The target is a nucleotidyl transferase of the AbiEii/AbiGii toxin family, from Gemmatimonadota.

Target sequence: MTEPSLLELFVRPIATTEIPYFVTGGVATIVYGEPRFTRDIDLVLAVQPVDAVRFLALWPPAEFAVPPPEAFEAETARARHGHFNLIHMETGLVADCYVAGDDPLHAWAFEHVRSFQVGDIGVRVAPVEYVIVRKLSYFTQSGSTRHLEDIARMCRVQGDRIDAASIERWAVELDVLPAWRRARNLDPDSL

The starting binder is a 64-residue minibinder: RELEELLEYYEETVEEYLEMIEDTDDEEDRKQLKQNMDIFIEFFRAILEEELEEEGFDEEDYYQ

Co-folded model of the target and the binder:
Amino acid sequence: MTEPSLLELFVRPIATTEIPYFVTGGVATIVYGEPRFTRDIDLVLAVQPVDAVRFLALWPPAEFAVPPPEAFEAETARARHGHFNLIHMETGLVADCYVAGDDPLHAWAFEHVRSFQVGDIGVRVAPVEYVIVRKLSYFTQSGSTRHLEDIARMCRVQGDRIDAASIERWAVELDVLPAWRRARNLDPDSL
Amino acid sequence: RELEELLEYYEETVEEYLEMIEDTDDEEDRKQLKQNMDIFIEFFRAILEEELEEEGFDEEDYYQ
């Protein structure tokens, strides 16, 4: 018997619904080319306050710690930066859930999600360009070269599948274009 | 997107995970690293199947 995975615990229940979502963060980085240790899964969810009952019911209270309905409603009502956690109590594994809100980068990512069939779970993953743009922001904030290394590896692995024009547009919008130019110089095989 | 490049990437990535696991003493962290590697392996299998279908090659035909 294997312990349940992040996908089994946190993606399978959402995938039984029509709620739009995508996986991002560390698990998406694993998908696009970087070995990574993570105990959490990052999800962007198109949820509204009206979804509280049906969404929170997906998580049996004997197994999961979830926000109270009032907290869920408050966070999902925010236009930006709404967020909450789900915790599988036995394992300590966590879903970090981000509310899509009206953020245009989230809207763009939803238009370009990638779908994978992983065993019997259909999994929606952020486009690699979204993952790269977020890592550019993290590099600009922290200065950690690990983010640039992650980006360079993803560029090498994905090759021509990367839409560099979209990354550049978002990098300009988010004021992280110098970081993107630097990341491209680490991988001369990128287009 | 050549098959050879994809398999080389797979081997490098699995090797990196195995080194991370070997270098980790904490039992719970080792378990989690193994789960992270299994996630990669499952996604790689899905990517490989997609690539072979685009080329008209199906792994199931190999075992008829």
């Amino acid at each position: 018997m294997t312990e349940p995975s992040l996908l089994e615990l946190f993606v399978r229940p959402i995938a039984t619904t029509e709620i739009p979502y995508f996986v991002t963060g560390g698990v998406a980085t694993i998908v696009y080319g970087e070995p990574r240790f993570t105990r959490d899964i990052d999800l962007v969810l198109a949820v509204q306050p009206v979804d509280a009952v049906r969404f929170l019911a997906l998580w049996p209270p004997a197994e999961f710690a979830v926000p109270p309905p009032e907290a869920f409603e408050a966070e999902t009502a925010r236009a930006r930066h709404g967020h909450f956690n789900l915790i599988h109590m036995e394992t300590g594994l966590v879903a970090d859930c981000y509310v899509a809100g009206d953020d245009p980068l989230h809207a763009w990512a939803f238009e370009h999600v990638r779908s994978f069939q992983v065993g019997d779970i259909g999994v929606r993953v952020a486009p690699v360009e979204y993952v790269i743009v977020r890592k550019l922001s993290y590099f600009t904030q922290s200065g950690s070269t690990r983010h640039l290394e992650d980006i360079a590896r993803m560029c090498r692995v994905q090759g021509d599948r990367i839409d560099a024009a979209s990354i550049e547009r978002w990098a300009v919008e988010l004021d992280v274009l110098p970081a993107w130019r630097r990341a491209r110089n680490l991988d001369p095989d990128s287009l | 997107r050549e098959l050879e490049e994809l398999l080389e990437y797979y081997e490098e990535t699995v090797e990196e995970y195995l080194e991370m696991i070997e270098d980790t003493d904490d039992e719970e962290d080792r378990k989690q690293l193994k789960q992270n590697m299994d996630i990669f392996i499952e996604f790689f299998r899905a990517i490989l199947e997609e690539e072979l279908e685009e080329e008209g090659f199906d792994e199931e035909d190999y075992y008829q």

The target's site includes a loop around P35 and F37, a hydrophobic patch around V31, F116 and V118, and several arginines. The binder covers it with two helices. All structures and binding effects here are computed rather than measured. Each design mutates the reference, meaning the best design so far.

## Design 1: Y9F

Q: What happens when Y9F removes a hydroxyl from the binder's first helix?

A: Predicted binding is unchanged, and the start remains the reference. Either ring rests against target G33 and V157, so the hydroxyl seems dispensable in this background.

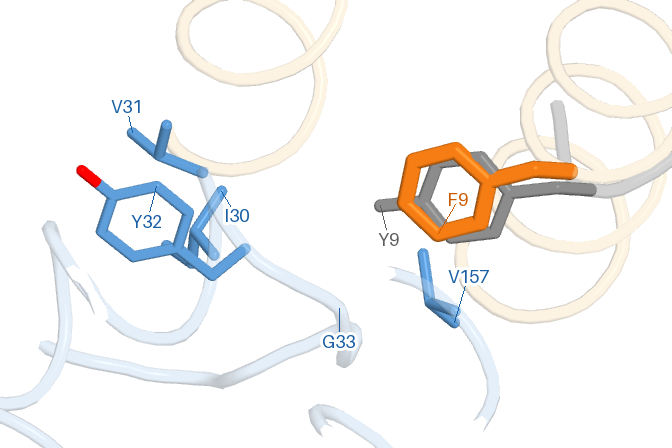
Y9F near target G33 and V157, with the old side chain gray, the new one orange and target residues blue. These views use one predicted model apiece and draw its polar contacts as dashes; the text follows the consensus of the predictions, so the two can differ.

## Design 2: E50D

Q: What does shortening an acid in the second helix, E50D, do?

A: The design is about level with the reference and is set aside. Binder E50 forms a salt bridge with target R114, whereas aspartate finds no lasting partner. That bridge probably contributes little.

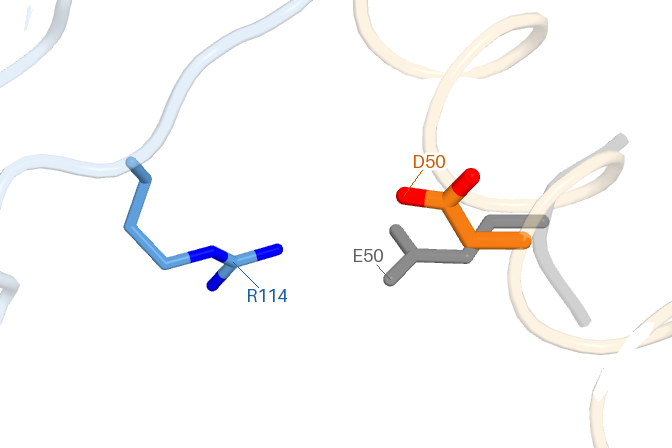
E50D beside target R114.

## Design 3: E42I

Q: How does E42I, trading an acid for a branched hydrophobe in the second helix, fare?

A: It is superior by the score and becomes the reference. Isoleucine keeps glutamate's contact with target V118 and adds target P4. Binder Q35 and I39 also settle against P4, and Q35 hydrogen-bonds to target S5. A nonpolar side chain likely suits the proline and valine better than a charge does.

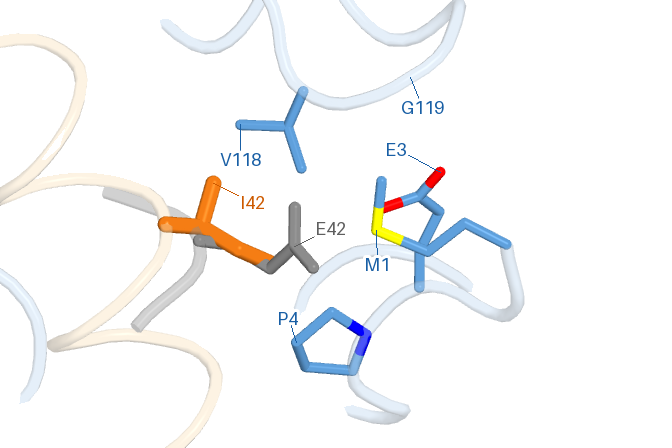
E42I with target E3, P4, V118 and G119.

## Design 4: F44G

Q: What follows when F44G removes a whole side chain from the second helix?

A: Predicted binding holds steady, and the reference stays. Neither residue touches the target consistently, which may explain the tolerance. Elsewhere, binder Q35 trades its hydrogen bonds with target S5 for one to the target backbone at P4.

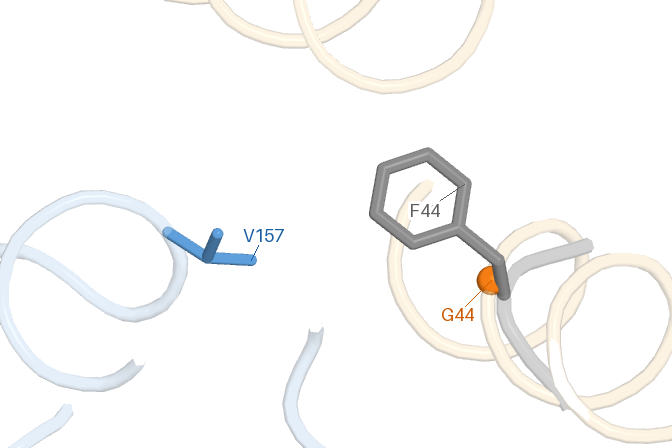
F44G near target V157.

## Design 5: Q35N

Q: Q35N keeps an amide in the second helix but shortens it. What results?

A: Predicted binding is reduced, so Q35 stays. Glutamine lies against target P4 and S5, hydrogen-bonding to both the backbone and side chain of the serine. Asparagine only grazes them, and binder I39 and I42 lose contact with P4. The amide apparently needs the longer reach.

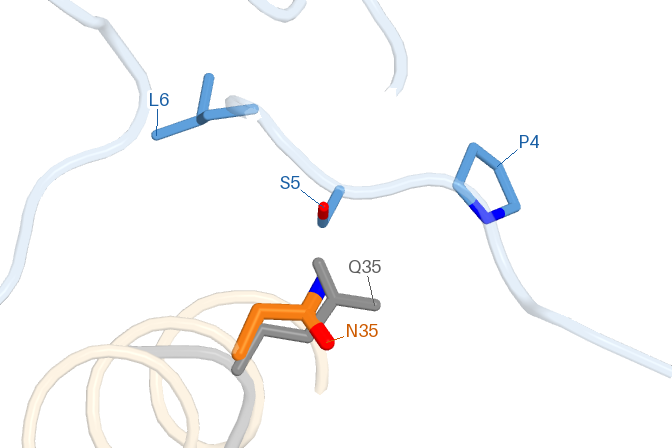
Q35N beside target P4, S5 and L6.

## Design 6: L6K

Q: What comes of adding a positive charge to the first helix with L6K?

A: Predicted binding is improved, giving a new reference. Leucine only brushes target V157 and R161, while lysine sits close to R161, normally a repulsive pairing. However, binder E54 gains a salt bridge to R161, binder E51 rests against it, and binder I47 meets target Y32. The benefit may therefore be indirect.

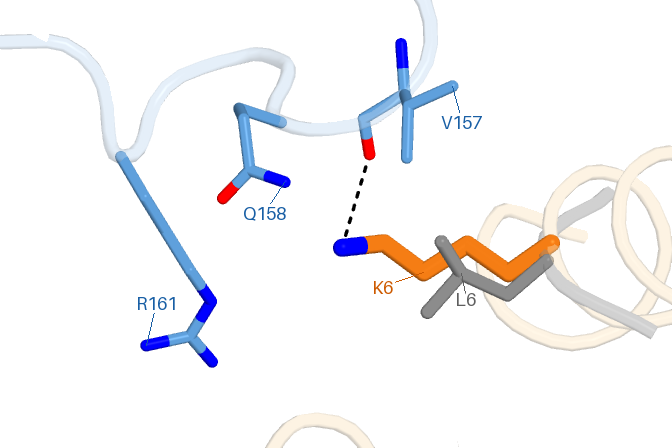
L6K with target V157, Q158 and R161.

## Design 7: R1M

Q: How does R1M, at the binder's N-terminus, compare?

A: By the score it is superior, and it is carried forward. Arginine has no stable target contact, whereas methionine lies against target R156 and V157. An uncharged, flexible chain plausibly fits more easily beside a target arginine.

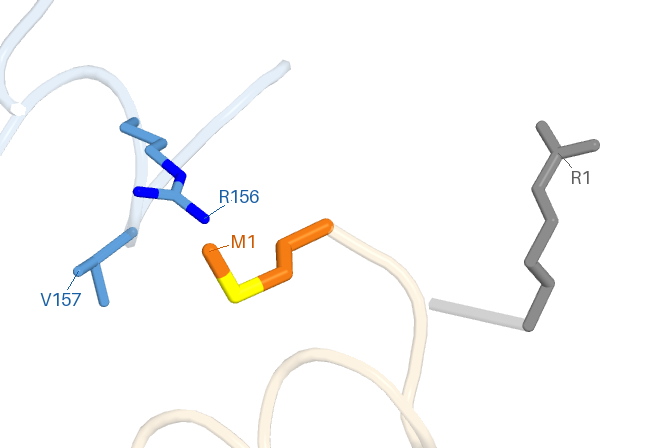
R1M near target R156 and V157, with the old binder laid onto the new pose.

## Design 8: F44M and E55D

Q: What do F44M and E55D do together in the second helix?

A: They leave predicted binding unchanged, and neither is kept. Binder position 44 still has no steady partner, and D55 preserves the salt bridge that E55 makes to target R161. A new bridge from binder E5 to target R156 brings no evident net gain.

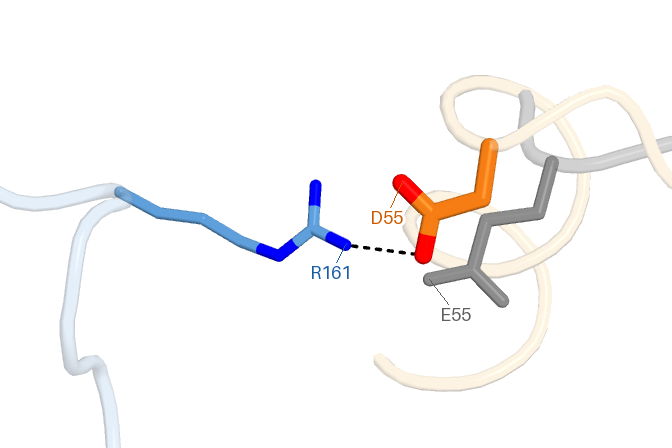
E55D beside target R161.

## Design 9: E51D

Q: And if the acid one turn earlier is shortened, with E51D?

A: This design is inferior by the score and is dropped. Aspartate retains both the packing and the salt bridge with target R161, but binder E55 loses its own bridge. The longer E51 may hold the arginine where several acids can reach it.

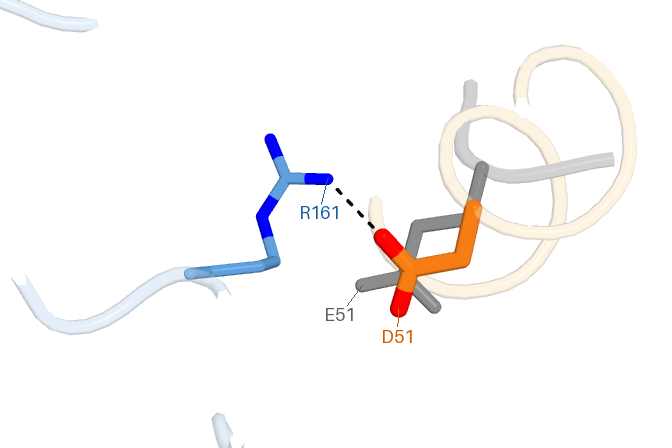
E51D beside target R161.

## Design 10: F44W and E51Q

Q: What happens when F44W enlarges a ring and E51Q removes a charge?

A: Predicted binding is reduced, and the reference stands. Unlike phenylalanine, tryptophan reaches target G33 and V157 and hydrogen-bonds to the target backbone at V31. Yet binder positions 51 and 55 lose their bridges to target R161, and binder I47 leaves target Y32. The lost charge is a plausible cause, but the two mutations cannot be separated.

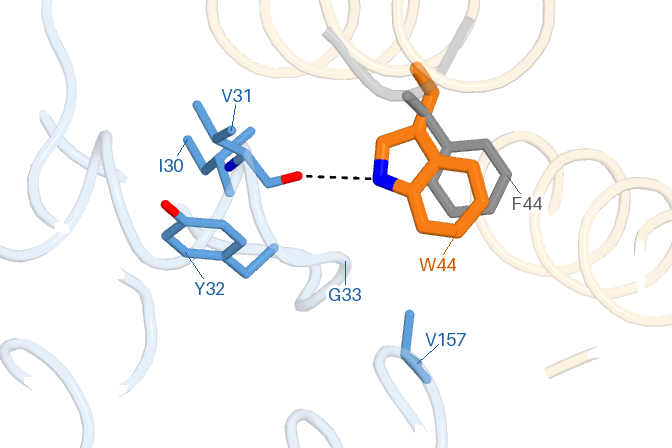
F44W with target V31, Y32, G33 and V157.

## Design 11: M1F and E28H

Q: How does M1F at the terminus fare alongside E28H in the second helix?

A: The pair is inferior by the score and is discarded. Phenylalanine gives up methionine's contacts with target R156 and V157. Histidine, like the glutamate before it, only skims target R39, and also brushes target E3. Either mutation could be responsible.

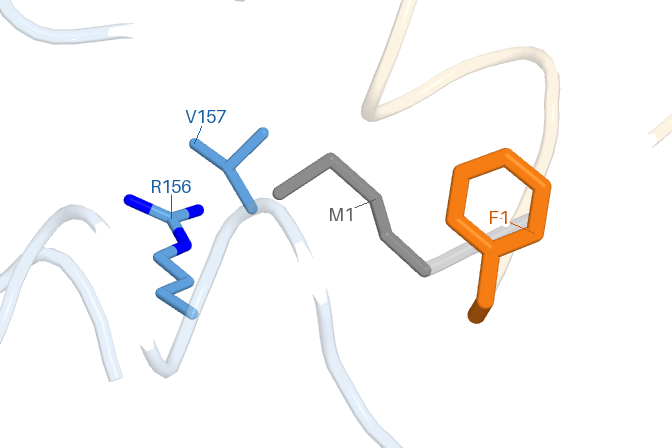
M1F near target R156 and V157.

## Design 12: N36W and I42F

Q: What is the effect of two aromatics in the second helix, N36W and I42F?

A: Predicted binding is greatly reduced, so neither is adopted. Tryptophan keeps asparagine's contact with target I30 and its bond to the T38 backbone, adding packing on target L6, V27, F37 and T38. But binder F42 loses target P4 and V118, the pose shifts, and first-helix contacts with target G33 and P35 are lost. The added bulk may not fit the original arrangement.

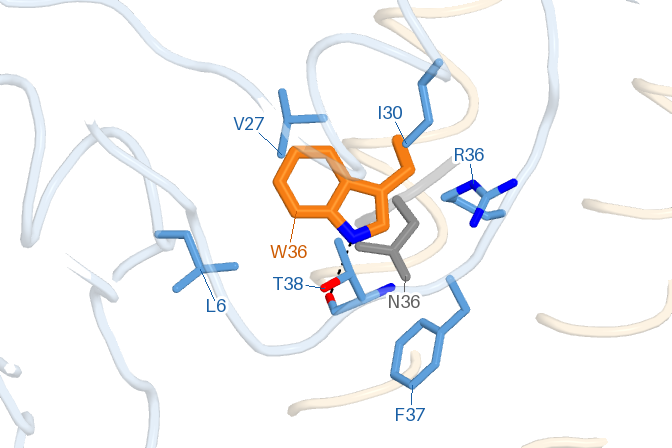
N36W among target L6, V27, I30, F37 and T38.

## Design 13: Y9S and D29F

Q: What if Y9S takes a ring from the first helix while D29F adds one to the second?

A: The design is far inferior by the score, and the reference is retained. In the reference, binder Y9 contacts target G33, R153 and V157, bonding to the G33 backbone, and binder D29 lies against target F37. The mutant cannot be placed reliably, so its contacts offer no explanation. Losing the Y9 ring may matter, but so may D29F.

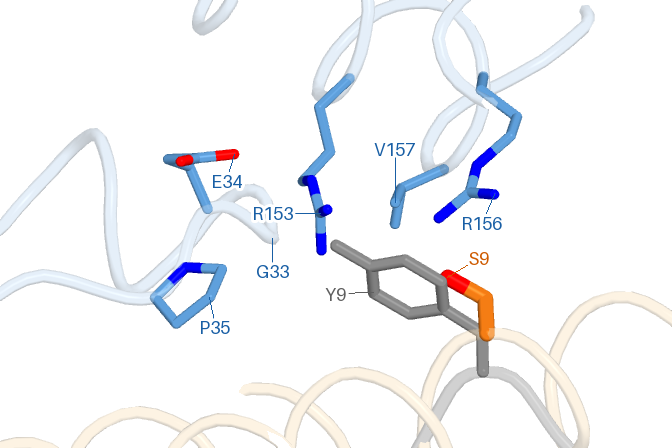
Y9S with target G33, P35, R153, R156 and V157.

## Design 14: K6Y

Q: What does swapping a first-helix charge for a ring, K6Y, do?

A: Predicted binding is essentially unchanged, and K6 stays. The like-charge pairing with target R161 disappears, and tyrosine only grazes target V157, while other packing shifts. Positive charge itself thus seems unnecessary here.

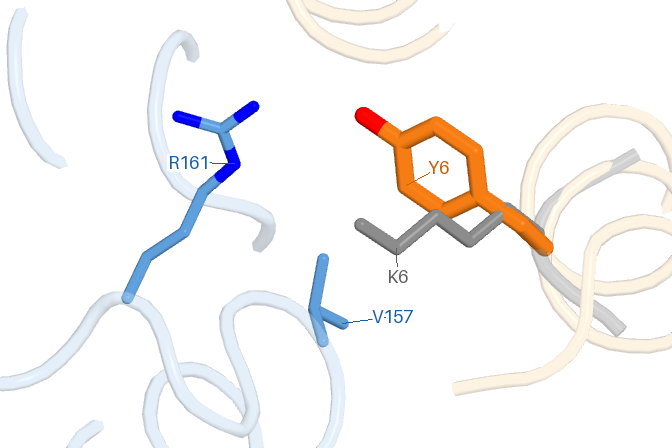
K6Y near target V157 and R161.

## Design 15: Y17F and A46I

Q: How do Y17F in the first helix and A46I in the second fare together?

A: Predicted binding is improved, and both enter the reference. Binder F17 stays on target P35 but lacks tyrosine's hydrogen bond to the target R36 backbone. Isoleucine meets target F116, as alanine does, and may cover it more fully. Binder Q32 gains target L93, while binder M1 loses its contacts. Neither mutation can be credited alone.

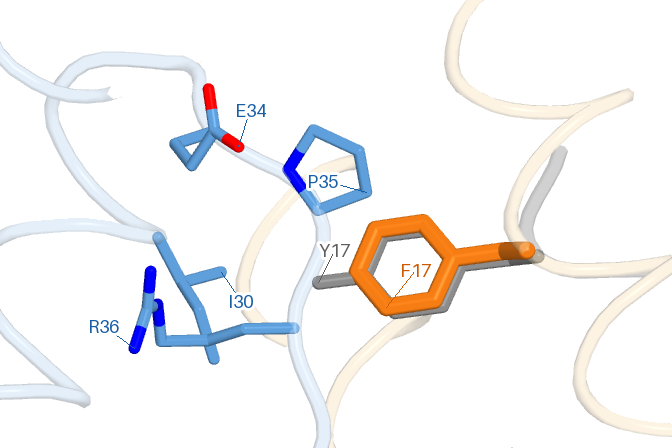
Y17F with target I30, E34, P35 and R36.

## What the predictions favor

The best design overall is design 15, carrying R1M, L6K, Y17F, E42I and A46I. It is far superior to the start by the score, and its interface is confidently predicted.

Final sequence: MELEEKLEYYEETVEEFLEMIEDTDDEEDRKQLKQNMDIFIIFFRIILEEELEEEGFDEEDYYQ

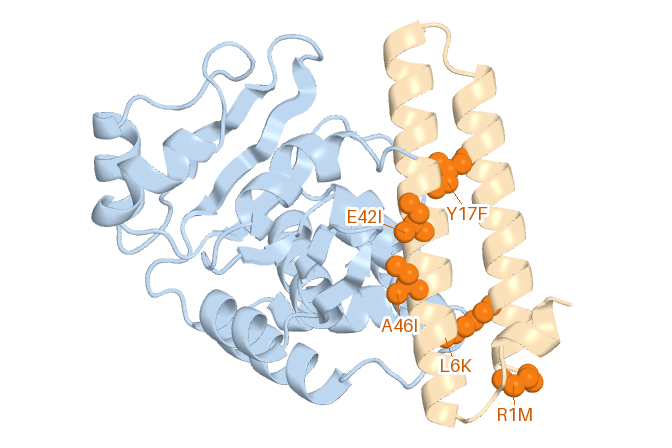
The whole final complex, with the target pale blue, the binder pale orange and side chains that differ from the start as orange spheres.

The predictions favor a hydrophobic face on the second helix: binder I39, I42, F43, I46 and I47 cover target P4, V31, F116 and V118. On the first helix, they favor rings at binder positions 9 and 17, against target G33 and P35, with hydroxyls apparently optional.

Polar contacts seem to depend on reach. Binder Q35 bonds to target S5, binder Q32 and N36 bond to the target T38 backbone, and binder E51, E54 and E55 surround target R161. Methionine at binder position 1 and lysine or tyrosine at 6 are favored, though direct contacts explain this only partly. Binder positions 44, 50 and 55 tolerate the smaller residues tried.

The predictions argue against shortening binder Q35 or E51. Less certainly, because the mutations come in pairs, they also disfavor neutralizing E51, removing the ring at 9, and placing bulky aromatics at 36 and 42.